# Designing a minibinder against HypA

The target is hydrogenase maturation factor HypA, from bacteria.

Target sequence: MHEISLAGSVIDLIEAAAAREGFSRVRQVRCEIGELACVEVDALRTAFAAASKESCAAGAELEIITIAGEGVCPQCRVPVPMPSLYELCPLCGERPLEVRCGTEMRVKDLVVE

Starting binder sequence: PIRRRSFVADGVTIEVEELPGGLMRLTLNKDLSKSRLSPESRARWLRRILRAALSDDGSAARAALAQ

The two are predicted to dock like this:
């Protein structure tokens, strides 16, 4: 239920922001979701649409910005693409990659009225 | 460009940018990777999402929730 919990957290954040800043309608939400974050984007879109229906975000566009997985070999010190969490360095083959990016799960911004 | 302002709330810097047409952009960059919902909140969200998934537009949500 990772996507359900994430969608709920997004709507909770939005509703708290609305109470604080006084906006009444959200037109767009932009989220950054890393390739390595284990989030199914289609499931997140559907959970968001459902979760938003009784909130100020009803009908809002959800834009999901996918962040590519990237790792660094501690020996080669070169950033390389990292499609999964269990990669060895493709250059030397000897060291596990350290994740540089691709685990993001954050709300970037909102467009409101 | 449109006037911008910023402030800090709950340890997050929030930037507000006015947009044409009376809209505003609020830039939060709020990390949710460490967010935890209480069991009660998770149950509430599950019930709300299941209700919506019984609609015809919820096919992907119904597939995910049927797991």
């Amino acid at each position: 239920m990772h996507e359900i919990s994430l969608a709920g957290s997004v709507i909770d954040l939005i509703e708290a922001a609305a109470a604080r800043e006084g906006f009444s309608r959200v037109r767009q939400v932009r989220c950054e979701i890393g390739e390595l974050a284990c989030v199914e984007v289609d499931a997140l879109r559907t959970a968001f649409a459902a979760a938003s229906k009784e909130s100020c975000a009803a009908g809002a566009e959800l834009e999901i910005i996918t962040i590519a997985g990237e790792g660094v070999c501690p020996q080669c010190r070169v950033p390389v693409p990292m499609p999964s969490l269990y990669e060895l360095c493709p250059l030397c083959g000897e060291r596990p990659l350290e994740v540089r990016c691709g685990t993001e799960m954050r709300v970037k911004d909102l467009v409101v009225e | 460009p449109i006037r911008r302002r910023s402030f800090v709330a709950d340890g997050v810097t929030i930037e507000v940018e006015e947009l044409p047409g009376g809209l505003m952009r609020l830039t939060l960059n709020k990390d949710l990777s460490k967010s935890r919902l209480s069991p009660e909140s998770r149950a509430r969200w599950l019930r709300r999402i299941l209700r919506a998934a019984l609609s015809d537009d919820g096919s992907a949500a119904r597939a995910a929730l049927a797991q």

All structures and outcomes here are computational predictions, and none has been tested by experiment.

## 1. Position 42

What happens with tryptophan in place of Arg42, in the binder's first helix?

The modelled interface deteriorates, so the starting sequence remains the working design. The arginine only grazes target Met1 and Ser5, and tryptophan finds no lasting partner. The binder also shifts, drawing its Leu32 away from target Ser9 and Val10, and its Leu37 away from target Ser5. The bulky ring may be hard to fit without disturbing these contacts.

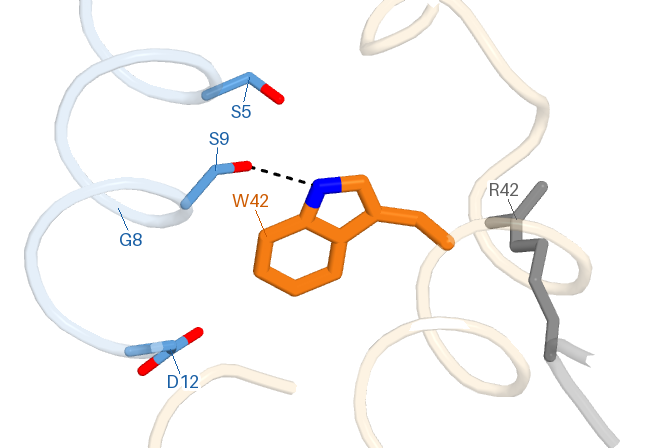
Tryptophan (orange) in place of Arg42 (gray), with target Ser5, Gly8, Ser9 and Asp12 (blue) and the old binder overlaid on the new pose. Here and below, any dashes link polar atoms that lie close in one sampled model; only those that persist from model to model count as bonds in the text.

## 2. Position 25

How does methionine fare in place of Arg25, on the binder's third strand?

It is predicted to be tolerated, without benefit, and is not kept. Both side chains rest against target Asp109. Methionine removes a positive charge near target Arg30, and binder Trp45 gains a hydrogen bond to the backbone of target Gly8. Any repulsion between the arginines seems to cost little.

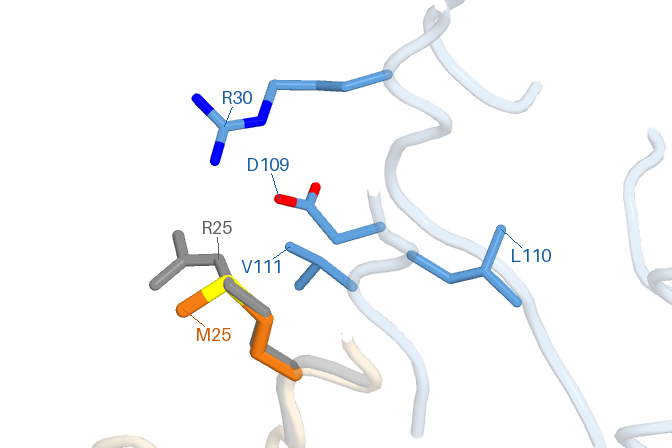
Methionine in place of Arg25, with target Arg30 and Asp109.

## 3. Position 44

What follows from tryptophan in place of Arg44, in the binder's first helix?

The computed outcome is about the same, and arginine stays. Its salt bridge to target Asp12 disappears in the variant, and tryptophan makes no stable contact. A new bridge between binder Arg25 and target Asp109 may compensate, or the original may simply be dispensable.

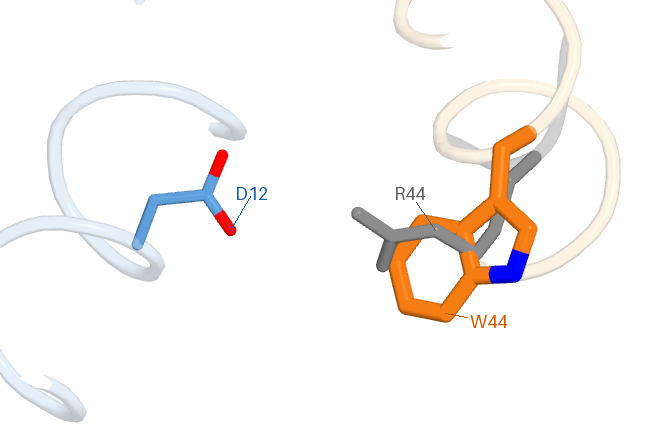
Tryptophan in place of Arg44, with target Asp12.

## 4. Position 23

Does isoleucine in place of Leu23, on the binder's third strand, make a difference?

The modelled interface holds level, so leucine remains. Leucine lies against target Val111 and Glu113, whereas isoleucine, which branches nearer the backbone, meets target Arg27. Binder Leu19 loses target Val111, while binder Arg48 gains a salt bridge to target Glu15. The exchange appears roughly even.

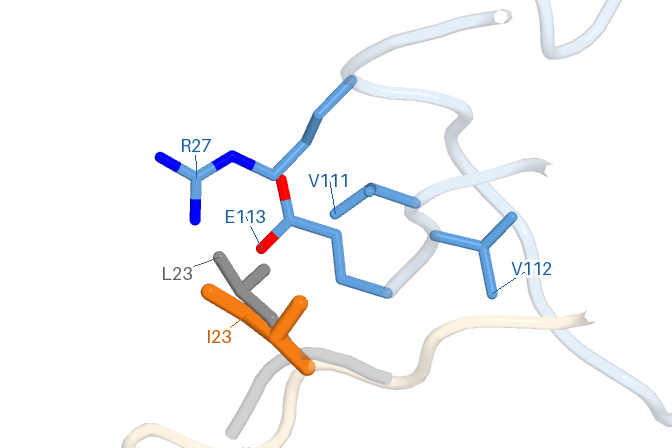
Isoleucine in place of Leu23, with target Arg27, Val111 and Glu113.

## 5. Position 19

What about methionine in place of Leu19, on the binder's second strand?

This change is computed to be neutral and is set aside. Methionine touches target Val111 just as leucine does, suggesting that either hydrophobic side chain can serve. A salt bridge also forms between binder Arg25 and target Asp109, without evident reward.

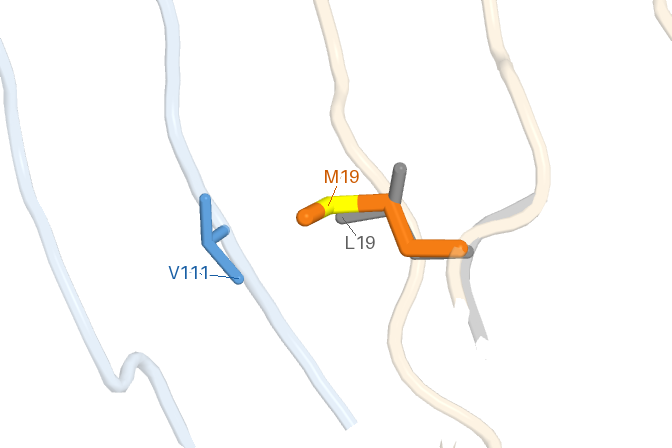
Methionine in place of Leu19, with target Val111.

## 6. Position 32

In a binder loop, what is the effect of isoleucine in place of Leu32?

The prediction hardly moves, and leucine is retained. Isoleucine keeps the contacts with target Leu6 and Val107 and the backbone hydrogen bond to target Met105. It gives up target Ser9 and Val10 but nestles against Met105, so this largely hydrophobic patch seems to accept either shape.

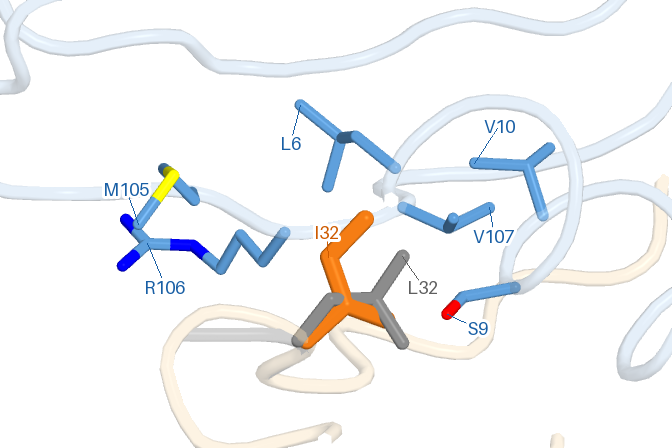
Isoleucine in place of Leu32, with target Leu6, Ser9, Val10, Met105 and Val107.

## 7. Position 23

How does the binder's third strand respond to tyrosine in place of Leu23?

Tyrosine is predicted to be tolerated but no better, and is not adopted. It preserves leucine's contacts with target Val111 and Glu113, and also leans on and hydrogen-bonds to target Arg27. Binder Arg25 pairs with target Asp109 as well. With leucine, isoleucine and tyrosine faring alike, this position looks permissive.

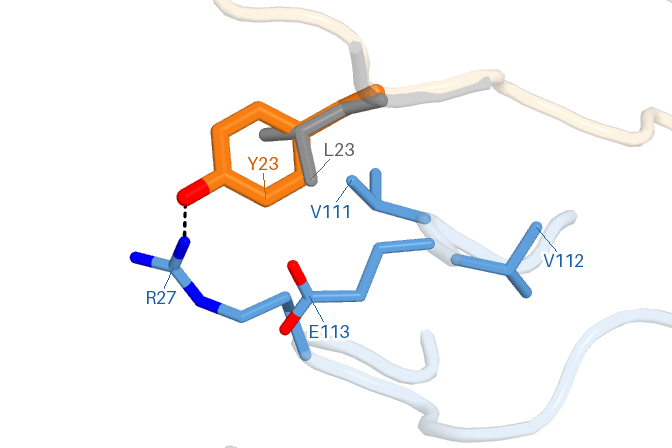
Tyrosine in place of Leu23, with target Arg27, Val111 and Glu113.

## 8. Position 28

What does glycine do in place of Leu28, in the loop after the binder's third strand?

It is computed to be unfavorable, and the working design keeps leucine. The backbone hydrogen bond to target Lys108 survives, but the hydrophobic contact with target Leu110 goes with the side chain. That loss is a likely cause, and glycine's flexibility may also loosen the loop.

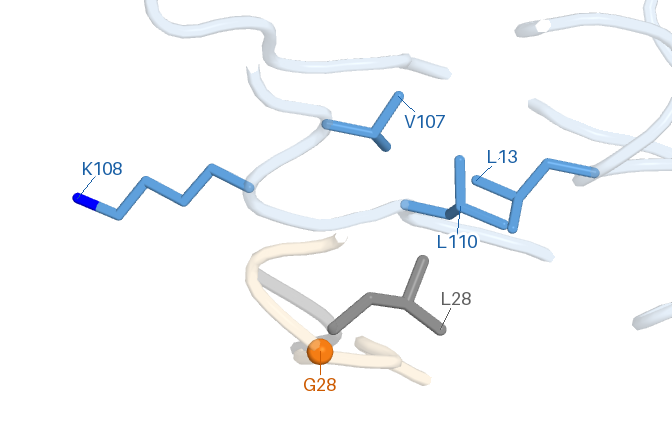
Glycine in place of Leu28, with target Leu13, Lys108 and Leu110.

## 9. Position 25

What comes of glutamine in place of Arg25, on the binder's third strand?

The modelled interface neither improves nor deteriorates, so the change is dropped. Glutamine maintains contact with target Asp109 and removes the like charge beside target Arg30, while binder Leu19 slips off target Val111. As with methionine, relieving the apparent charge conflict brings no net gain.

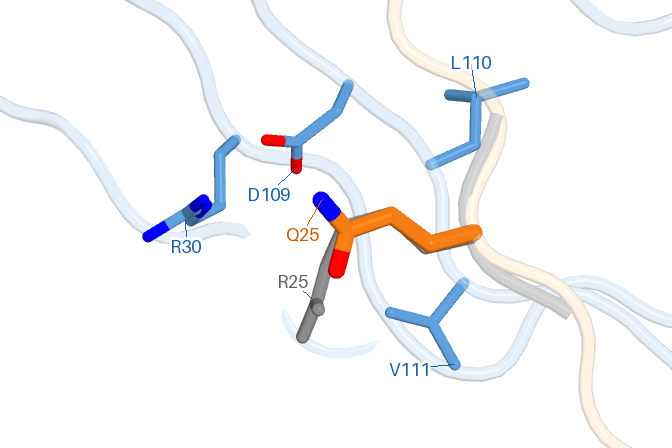
Glutamine in place of Arg25, with target Arg30 and Asp109.

## 10. Position 24

On the same binder strand, how does arginine fare in place of Met24?

The modelled interface improves, and this variant becomes the working design. Arginine retains methionine's packing and backbone hydrogen bond with target Val112 and adds a salt bridge to target Glu21. Its long stem plausibly does methionine's job while its charged tip reaches the acid.

Other adjustments may contribute. Binder Phe7 and Ala9 meet target Ala17 and Ala16, respectively, and the backbone of binder Val8 hydrogen-bonds to target Arg20. Meanwhile, binder Leu19 leaves target Val111, and binder Ser33 loses its backbone bond to target Met105.

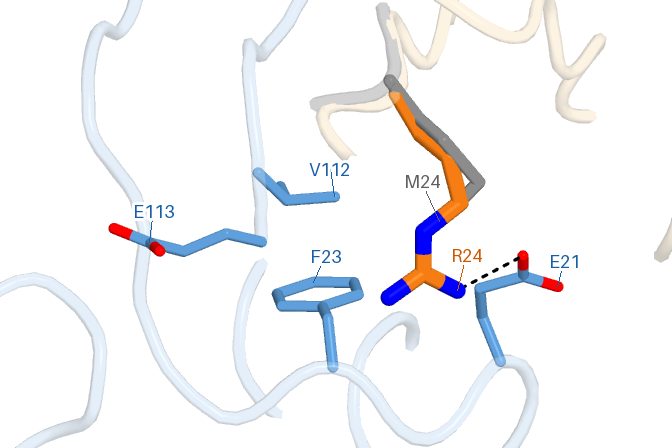
Arginine in place of Met24, with target Glu21, Phe23 and Val112.

## 11. Position 10

Does glutamine in place of Asp10, in the loop after the binder's first strand, alter the outcome?

It is computed to be neutral, and aspartate stays. Glutamine settles against target Leu13 and Ala16, which aspartate only brushes. Binder Ile49 gains contact with target Ile4, but binder Val12 loses target Leu13, so glutamine may partly be taking over a neighbor's role.

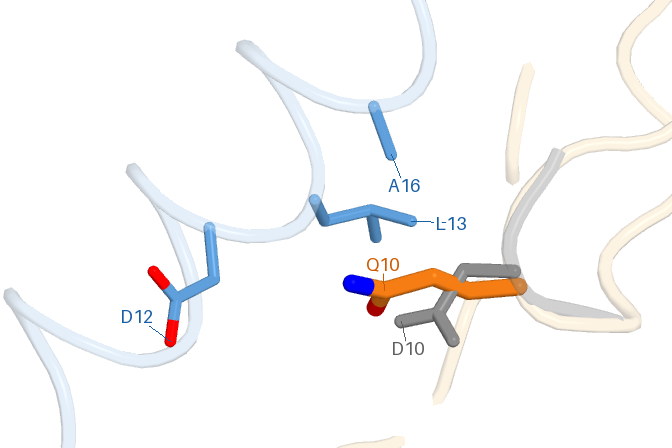
Glutamine in place of Asp10, with target Asp12, Leu13 and Ala16.

## 12. Position 45

What happens with histidine in place of Trp45, in the binder's first helix?

The change is predicted to be advantageous and joins Arg24 in the working design. Like tryptophan, histidine sits against target Gly8, Ile11 and Asp12, hydrogen-bonding to Asp12 and the Gly8 backbone, though it no longer reaches target Ala51. The smaller ring may supply the same polar bonds while fitting the target helix more easily.

Elsewhere, binder Leu19, Leu32 and Leu37 gain contacts with target Val111, Val107 and Gly8, respectively. The backbone of binder Asp57 loses a hydrogen bond to target Lys53, and binder Ala64 parts from target Ile4.

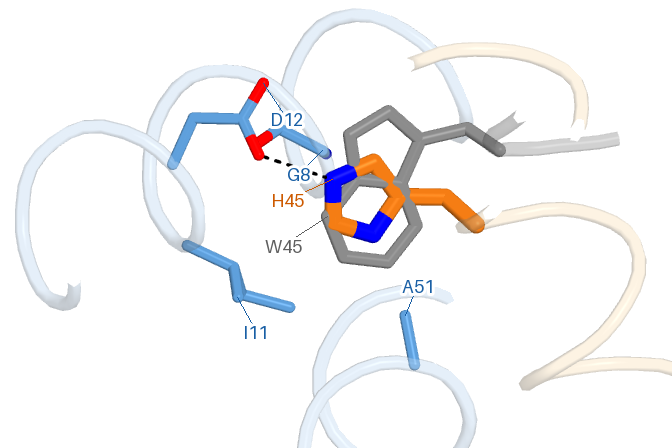
Histidine in place of Trp45, with target Gly8, Ile11, Asp12 and Ala51.

## 13. Position 64

What about leucine in place of Ala64, in the binder's second helix?

Leucine is computed to be favorable and is carried forward with Arg24 and His45. Alanine has no persistent target contact at this stage, whereas leucine reaches target Ile4, Ala43, Thr46 and Ala47. It probably fills a mostly nonpolar space between target helices that a methyl group is too short to occupy.

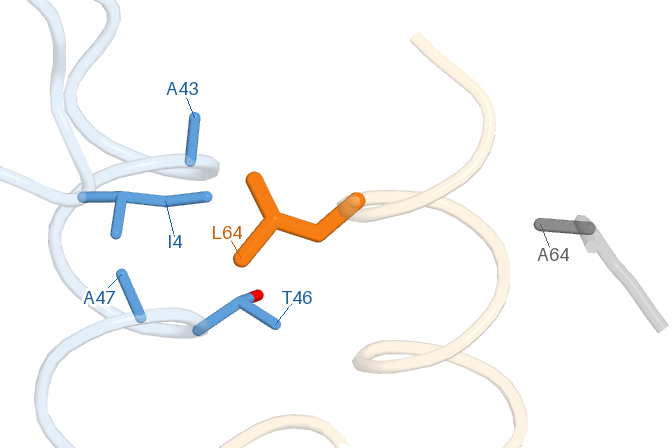
Leucine in place of Ala64, with target Ile4, Ala43, Thr46 and Ala47 and the old binder overlaid on the new pose.

## 14. Position 28

How does methionine do in place of Leu28, in the loop after the binder's third strand?

It is predicted to be tolerated, with no advantage, so leucine stays. Both touch target Leu13 and Leu110 and keep the backbone bond to target Lys108. Methionine trades target Asp109 for Val107, and binder Arg25 forms a salt bridge to that aspartate. Set beside glycine, this suggests that hydrophobic bulk matters more here than exact shape.

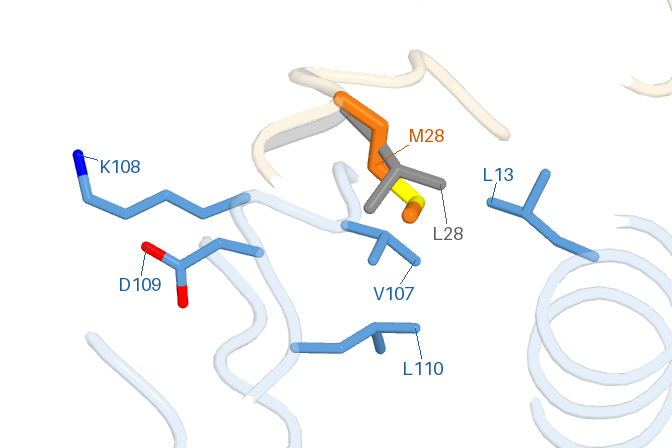
Methionine in place of Leu28, with target Leu13, Val107, Lys108, Asp109 and Leu110.

## 15. Position 9

What is the effect of leucine in place of Ala9, on the binder's first strand?

The modelled interface is about as good as before, and the change is left out. Leucine keeps alanine's contact with target Ala16 and extends to Ala17, which binder Phe7 then loses. Although binder Leu26 also picks up target Glu21, the extra bulk seems mainly to redistribute packing.

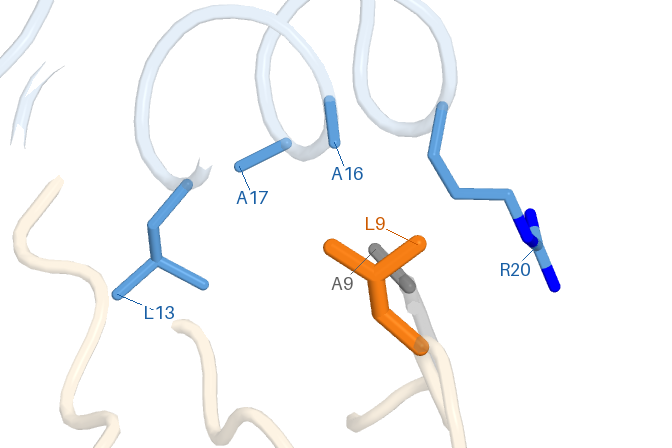
Leucine in place of Ala9, with target Leu13, Ala16, Ala17 and Arg20.

## 16. Position 17

Does valine in place of Glu17, on the binder's second strand, make a difference?

The variant is computed to be equivalent, and glutamate remains. Valine generally suits strands, but neither residue makes sustained contact with the target, which probably explains the indifference.

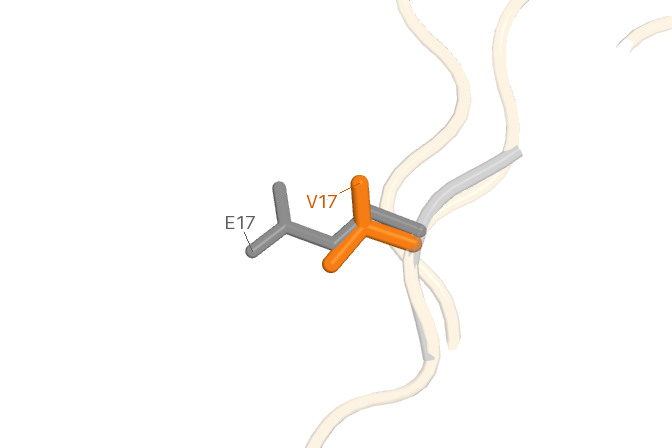
Valine in place of Glu17, with no target residue near enough to show.

## 17. Position 16

What follows from asparagine in place of Val16, on the same binder strand?

It is predicted to be tolerated without gain, leaving the working design as it is. Asparagine hydrogen-bonds to target Glu21, which valine scarcely reaches. Binder Ile14 also meets that glutamate, and binder Arg24 bonds to its backbone. However, binder Phe7 loses target Ala17 and Glu21, and binder Val8 loses its bond to target Arg20, so gains and losses may cancel.

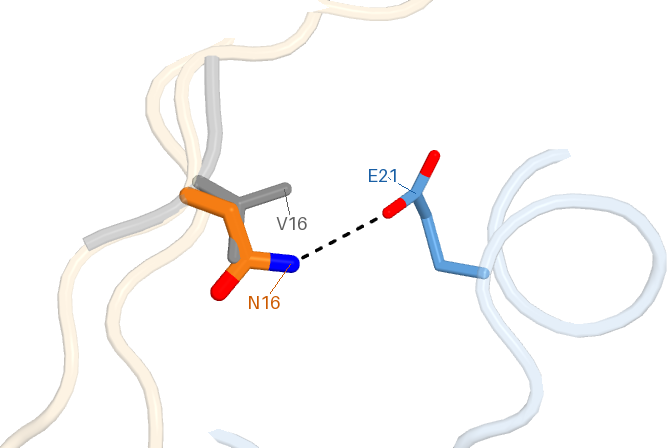
Asparagine in place of Val16, with target Glu21.

## What HypA wants from a binder

The best design carries arginine in place of Met24, histidine in place of Trp45 and leucine in place of Ala64. Its interface is predicted with confidence, and the design is computed to be far better than the start.

Final binder sequence: PIRRRSFVADGVTIEVEELPGGLRRLTLNKDLSKSRLSPESRARHLRRILRAALSDDGSAARALLAQ

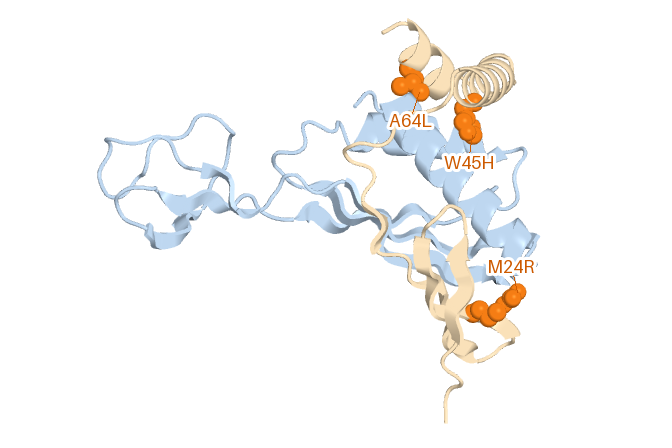
The final complex, with the target in pale blue, the binder in pale orange and the changed side chains as orange spheres.

The predictions favor a binder that pairs with the target strand running from Met105 to Val112, using backbone hydrogen bonds from binder positions 24, 26, 28, 29, 30 and 32. Hydrophobic side chains accompany this pairing: leucine at 26, leucine or methionine at 28, and leucine or isoleucine at 32. At 24, arginine is favored, combining packing with a salt bridge to target Glu21.

Against the target's helices, the predictions prefer histidine to tryptophan at binder position 45, where a compact hydrogen-bonding ring faces target Gly8 and Asp12. They also favor leucine at 64, long enough to reach the patch around target Ile4 and Ala47.

The changes predicted to be damaging, and so worth avoiding, are removing the side chain at binder position 28 and introducing tryptophan at 42. Little is expected from neutralizing binder Arg25, varying position 23, or adding contacts that displace a neighbor's.